# Designing an antibody Fv against QueH

The target is epoxyqueuosine reductase QueH from Dehalococcoides mccartyi: MAPKLLLHGCCAHCTAYSFKYWQEQGFAVSVYWYNPNIHPFMEHQSRLEAMRKLSAEMGFELITEPSYHMAEYFKNVSANVDGRCRICFDMRLGQTAAYAAGHGYEYFSSSLFISPHQKHQDAVCSAEALAKETGVRFAYADLRKRYSDSRHITKPLDLYRQQYCGCVYSEYERFGKPNSPA

The starting Fv is: VH: EVQLLESGGGLVQPGGSLRLSCAASGFTFSQYEMSWVRQAPGKGLEWVSDISSSGWTIYYADSVKGRFTISRDNSKNTLYLQMNSLRAEDTAVYYCARDRGYWSGEAFDIWGQGTTVTVSS VL: QAVLTQPASLSASPGASASLTCTLRSGINVGTYRIYWYQQKPGSPPQYLLRYKSDSNKQQGSGVPSRFSGSKDASANAGILLISGLQSEDEADYYCMIWYSKAYVFGGGTKLTVL

The two are predicted to dock like this:
């Protein structure tokens, strides 16, 4: 039996090649959607819809949370907005590792590790600590040099194109400053 | 033929410093967490420090925090322990131990033979 | 209070079974922990034996005989290493270990004597 791996999907564009990579490594891969960091709700739904389209195209199981959990994101982040990225990784990867532990997945990973725009070291540190706490293995590969391969898969699918990292803090940082692009 | 070989032990006075090395072979070193574990003469095992596969997550026992620094060089398959401000209670055999890996392995499933550190005036 | 407590010594006859206990401090629930076991003979480094969390979450060390097994006694808040069919080479020190509060913690060890 192929070992089971739960892959946190941060977005469809990062997930396409990440899923292919782990499948090629011999894992039975399911994709896990838990992204309370994406705001507002309609943006979250647009990105989730893109992931559902990718799931149909690539044939992977997509596991979604019953609720969005936006309020829990703000509860955890509001006291330390400048350090929010590590908190965000801890929430998303923590839920992924916990689900893996409770549902027979020996391994977890994330599509975050293909992104050239993420704080890669902070995400690795978060996942390593969670693996130690939960006993689920963190399957690590640095896929940042393969980001273009993921875009090659997703471009023909005409998926929703996100324009900021995900949270309203990142939206303001990108669009709300003087001289920001229109 | 998975092997861990410690070196750098010796006799040192209180307040002195030593640097331990552990050469790894027979496995993909960069995929495994690594620990130092020590054993004082006639005593039990005491975990000292752990460093993740990436080298970016580090843990220390309270008894050594601020005095010892664990590090690794994945290109040289080598684990290190820099020991400063040494005390008599640091006298022990120091073992290098392989922890869990990304893909396989269990906590301390491979041990070295140990290197002896003696702190005595 | 020690996080893990092991009896200092235990004696058993060849061919019998030995049950080595590793008791967690009050307030730490044995059910949630992976318990690692190690054997150490005089003059040698420790050797990994097995890890036990539950019957569906356990692992035997490479080359470790099946007569070594792990379990838990929830009512005693303890991990158990069972050695059946004791042989003279099983005479050794045995340590349990867990990951607790951002540290690996060993028990004090049990010296097993095979008479």

The site centres on a target helix bearing Glu128 and Lys132 and the following loop, Gly135 to Tyr140, with Trp22, Phe27 and Tyr107 nearby. Antibody residues are marked VH or VL, and all others belong to QueH. Numbering is sequential along each chain.

All structures and outcomes here are computed, so real binding may differ.

## Trial 1

Problem: If VH Trp103 to Asn and VL Trp99 to Phe were made, would binding suffer?

Solution: Yes, predicted binding suffers, and the starting design remains the parent sequence. VH Asn103 keeps the backbone hydrogen bond to Tyr107 but loses the ring's packing against Trp22 and Phe27. VL Phe99 still touches Lys132 but cannot hydrogen-bond to Glu133. Either loss could matter.

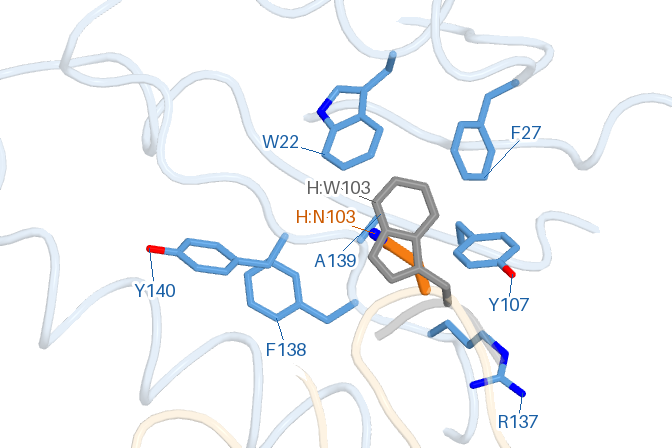
VH Trp103 to Asn, with the old side chain gray, the new one orange, and target residues including Trp22, Phe27 and Tyr107 blue. Throughout, dashed lines are the polar contacts of just the one model drawn; the text goes by what most predictions agree on, which may be fewer bonds.

## Trial 2

Problem: Where does VH Gln31 to Lys with VH Tyr102 to Leu stand relative to the parent sequence?

Solution: Ahead in the prediction, and both replacements carry forward. VH position 31 makes no lasting contact either way. VH Tyr102 hydrogen-bonds to Glu128 and lies against Phe138 and Tyr140, whereas leucine only grazes Tyr107, Arg137 and Phe138. Although VH Thr57 now rests against Glu128, the contacts do not readily explain the gain.

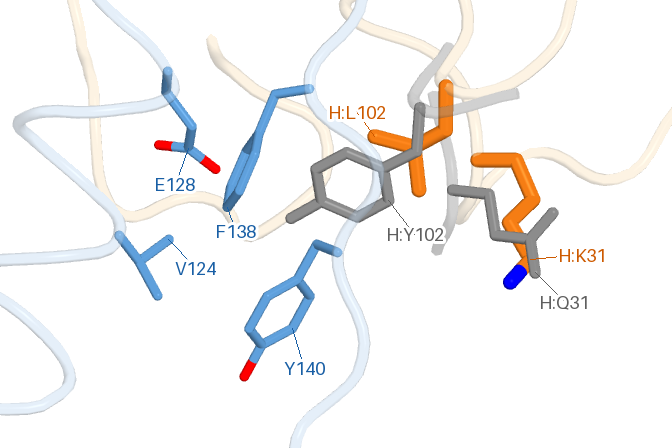
VH Tyr102 to Leu and VH Gln31 to Lys, with target Glu128, Phe138 and Tyr140.

## Trial 3

Problem: How does a variant with VH Ser53 to Lys, VH Ala107 to Asp and VH Ile110 to Tyr fare?

Solution: It is predicted to fare far worse and is dropped. Of the original residues, only VH Ser53 reaches the target, brushing Glu128. A long lysine might crowd that spot, but the variant cannot be placed reliably, so the cause is uncertain.

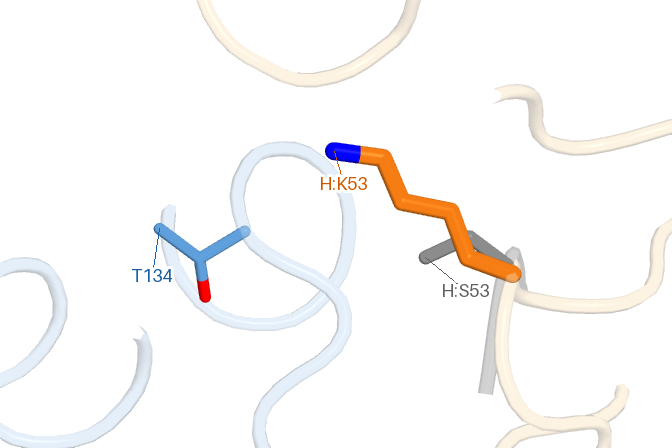
VH Ser53 to Lys, with target Thr134 and the old binder overlaid on the new pose.

## Trial 4

Problem: Would binding suffer with VH Asp50 to Glu, VH Trp56 to Asp and VH Ser104 to Asp?

Solution: Yes, modelled binding suffers greatly, and the parent sequence stays. In the parent, VH Asp50 forms a salt bridge with Lys132, VH Trp56 covers His120, Gln121 and Val124, and the VH Ser104 backbone bonds to Arg137. No trustworthy arrangement emerges afterward. Lengthening the acid, removing the ring or adding negative charge could each contribute.

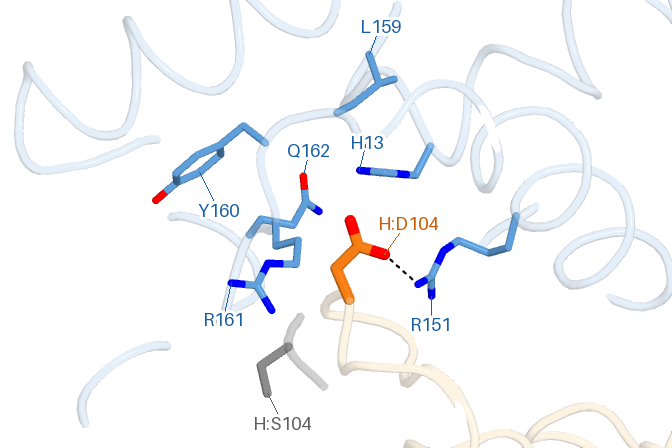
VH Ser104 to Asp, with target His13, Arg151 and Arg161 and the old binder overlaid on the new pose.

## Trial 5

Problem: Where do VH Ser30 to Lys, VH Ser54 to Thr and VL Thr32 to Lys leave the design?

Solution: About level in predicted binding, so none is kept. VH Thr54 preserves serine's hydrogen bond to Glu128 and adds packing against Tyr140, while neither lysine engages the target. Elsewhere, VH Arg100 loses its bond to the Ala131 backbone and VL Arg34 leaves Gly135, perhaps offsetting the new contact.

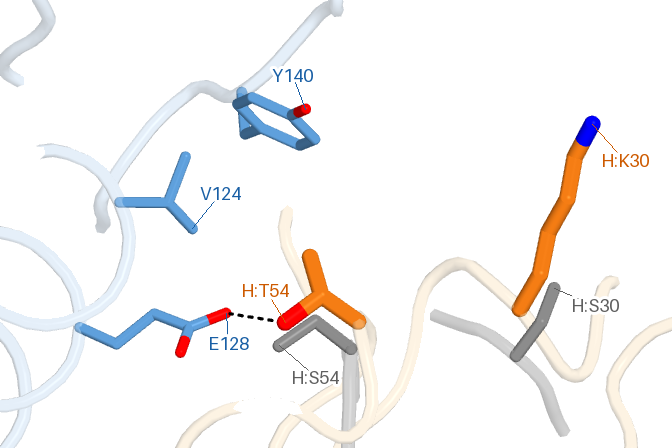
VH Ser54 to Thr and VH Ser30 to Lys, with target Val124, Glu128 and Tyr140.

## Trial 6

Problem: How do VH Ser104 to Lys, VH Ile110 to Tyr and VL Thr32 to Lys fare together?

Solution: About equally in the prediction, leaving the parent sequence in place. VH position 104 holds Arg137 through its backbone, which lysine can also do. The other two positions stay out of contact. The salt bridge from VH Glu106 to Arg137 disappears, suggesting it is dispensable.

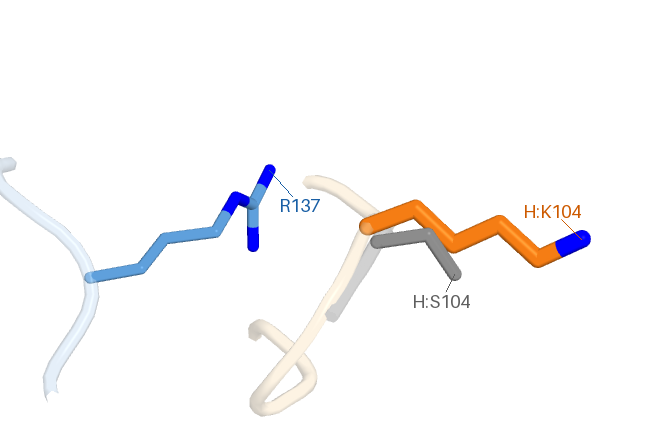
VH Ser104 to Lys, with target Arg137.

## Trial 7

Problem: If VH Ser54 to Thr were made alone, would binding suffer?

Solution: No, predicted binding improves, and the replacement is kept. Threonine retains the hydroxyl that bonds to Glu128, and its extra methyl group probably supplies the new packing against Tyr140. The accompanying lysines may have masked this benefit in trial 5.

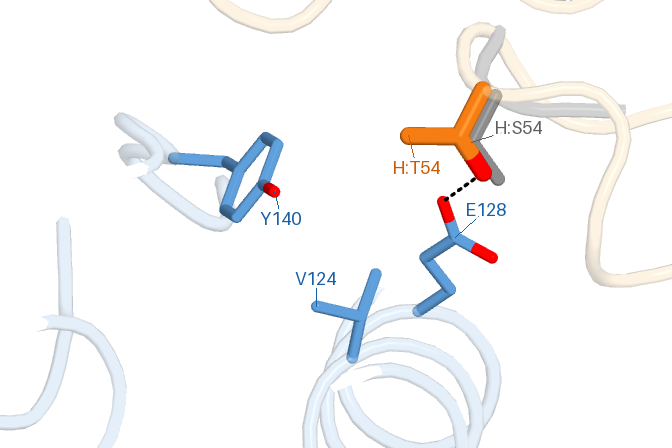
VH Ser54 to Thr, with target Val124, Glu128 and Tyr140.

## Trial 8

Problem: Where does VH Ser30 to Lys with VH Ala107 to Asp stand?

Solution: Roughly level with the parent sequence in computed binding, so neither is adopted. Neither position holds the target before or after. VH Tyr59 gains packing against Lys132, and VH Arg100 trades its Ala131 bond for contact with Arg137, with no evident net effect.

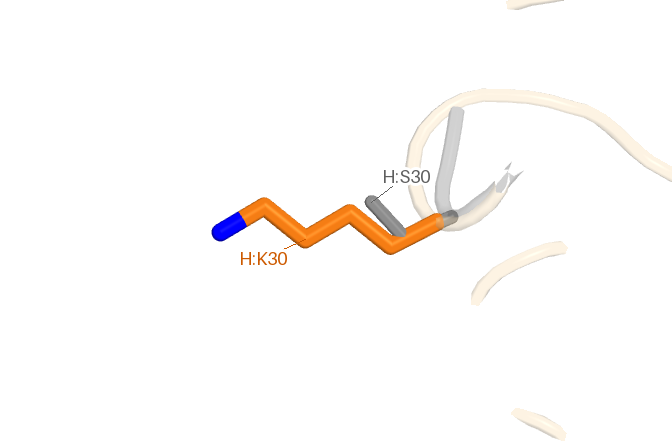
VH Ser30 to Lys, with no target residue close enough to draw.

## Trial 9

Problem: How does the design fare with VH Lys31 to Asp, VH Ala107 to Asp and VL Thr32 to Lys?

Solution: Slightly better in the prediction, and all three carry forward. None of these residues, old or new, makes a stable target contact. VH Tyr59 settles against Lys132, but it also does so in trial 8 without benefit, so the small gain is unexplained.

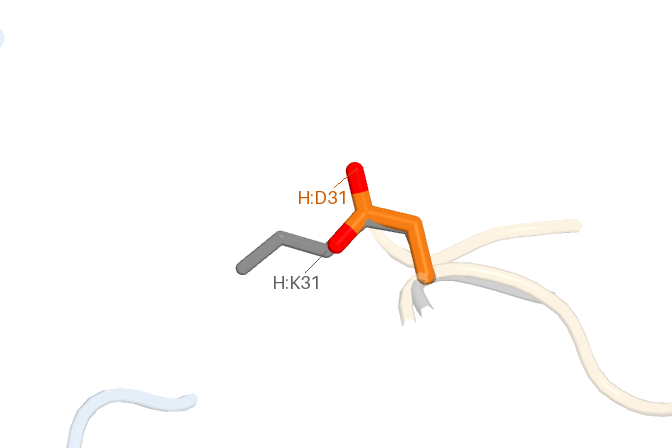
VH Lys31 to Asp, with no target residue close enough to draw.

## Trial 10

Problem: Would VH Thr54 to Ser, VH Ser104 to Lys and VH Ile110 to Tyr make binding suffer?

Solution: Yes, predicted binding slips slightly, and the parent sequence stays. VH Ser54 still bonds to Glu128 but gives up Tyr140, the likeliest cost. VH Lys104 keeps the backbone bond to Arg137, and VH position 110 remains out of contact.

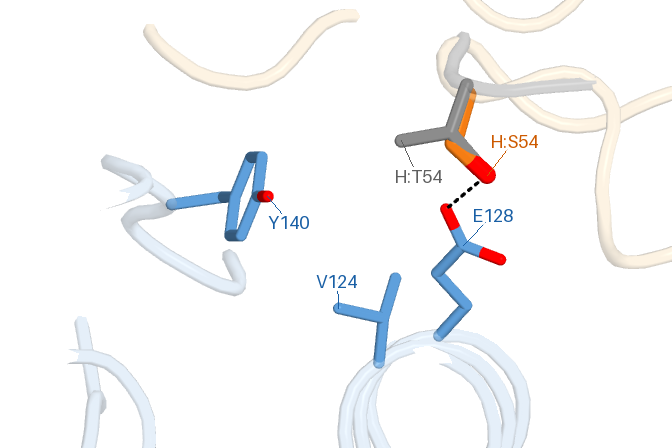
VH Thr54 to Ser, with target Val124, Glu128 and Tyr140.

## Trial 11

Problem: Where does VH Tyr59 to Leu stand relative to the parent sequence?

Solution: Far behind in modelled binding, so it is discarded. Tyrosine lies against Lys132, whereas with leucine the antibody sits differently and this position meets Pro156. A flat ring along the lysine's hydrocarbon stem may help fix the antibody's orientation.

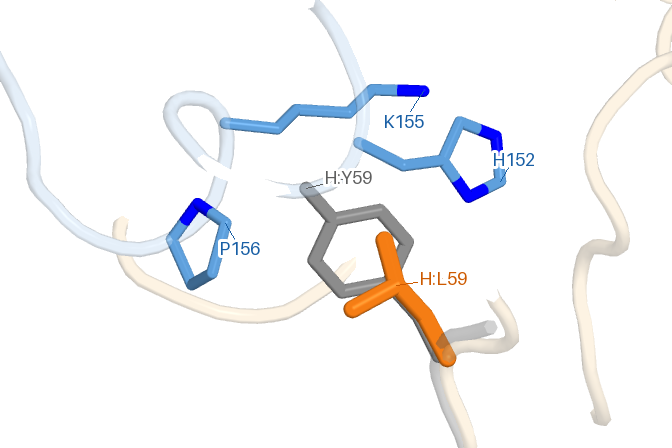
VH Tyr59 to Leu, with target His152, Lys155 and Pro156 and the old binder overlaid on the new pose.

## Trial 12

Problem: How does VH Thr54 to Ser with VH Ile110 to Tyr fare?

Solution: It is expected to bind slightly worse and is not kept. Serine again holds Glu128 but loses Tyr140, consistent with a useful methyl group. VH position 110 still makes no lasting contact. VH Trp103 also parts from Phe27, which may contribute.

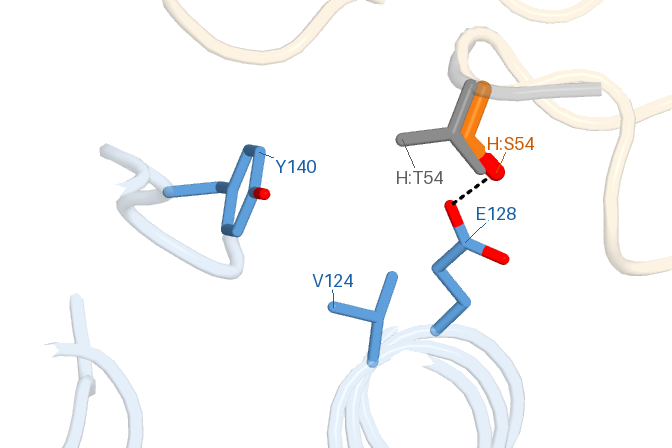
VH Thr54 to Ser, with target Val124, Glu128 and Tyr140.

## Trial 13

Problem: If VH Asp50 to Ala and VL Trp99 to Gln were made, would binding suffer?

Solution: Yes, predicted binding falls sharply, and both are dropped. Alanine removes the salt bridge to Lys132. VL Gln99 still touches that lysine and adds a bond to its backbone, while VL Arg34 loses its hold on Lys132 and Gly135. The missing charge partner is a plausible cause, though the replacements are not tested separately.

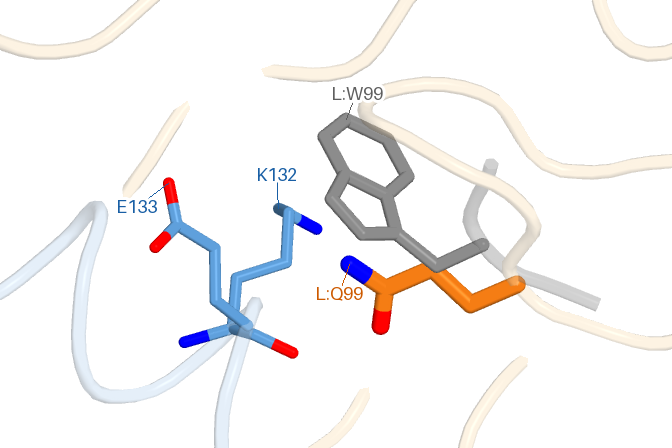
VL Trp99 to Gln, with target Lys132 and Glu133.

## Trial 14

Problem: Where does VH Ser30 to Lys with VH Ile110 to Tyr stand?

Solution: About level in the prediction, so the parent sequence remains. Neither position engages the target before or after, and new packing between VH Arg100 and Arg137 brings no apparent advantage.

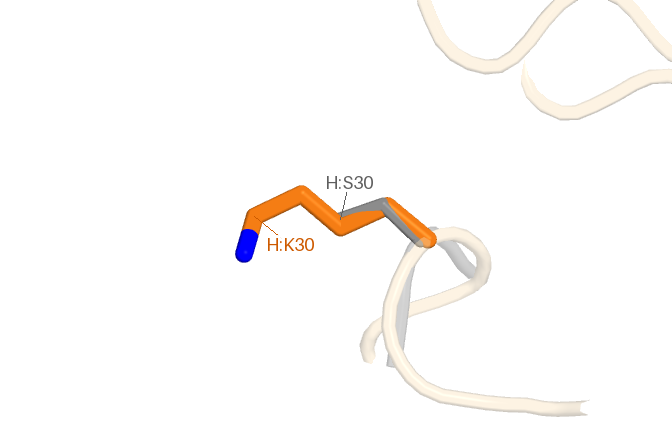
VH Ser30 to Lys, with no target residue close enough to draw.

## What the target wants

The best design comes from trial 9 and is predicted to bind far better than the start. It carries VH Gln31 to Asp, VH Ser54 to Thr, VH Tyr102 to Leu, VH Ala107 to Asp and VL Thr32 to Lys.

Its sequence is: VH: EVQLLESGGGLVQPGGSLRLSCAASGFTFSDYEMSWVRQAPGKGLEWVSDISSTGWTIYYADSVKGRFTISRDNSKNTLYLQMNSLRAEDTAVYYCARDRGLWSGEDFDIWGQGTTVTVSS VL: QAVLTQPASLSASPGASASLTCTLRSGINVGKYRIYWYQQKPGSPPQYLLRYKSDSNKQQGSGVPSRFSGSKDASANAGILLISGLQSEDEADYYCMIWYSKAYVFGGGTKLTVL

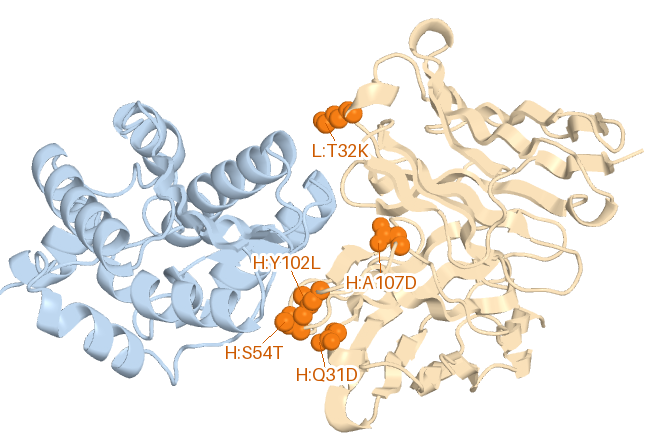
The final complex, with QueH pale blue, the antibody pale orange and side chains that differ from the start as orange spheres.

The predictions favor surrounding Lys132 with acids, VH Glu33 and VH Asp50, and with aromatic rings, VH Tyr59, VL Trp99 and VL Tyr104. Glu128 suits small hydroxyl side chains at VH 52, 54 and 57, with threonine preferred at VH 54, where it also reaches Tyr140. Tryptophans at VH 56 and 103 cover the patches around Val124 and Trp22. Backbone bonds from VH 101, 104 and 105 hold Arg137.

The predictions argue against leucine at VH 59. With less certainty, because these replacements come in groups, they also disfavor lysine at VH 53, altering VH Asp50 and replacing the interface tryptophans with smaller residues.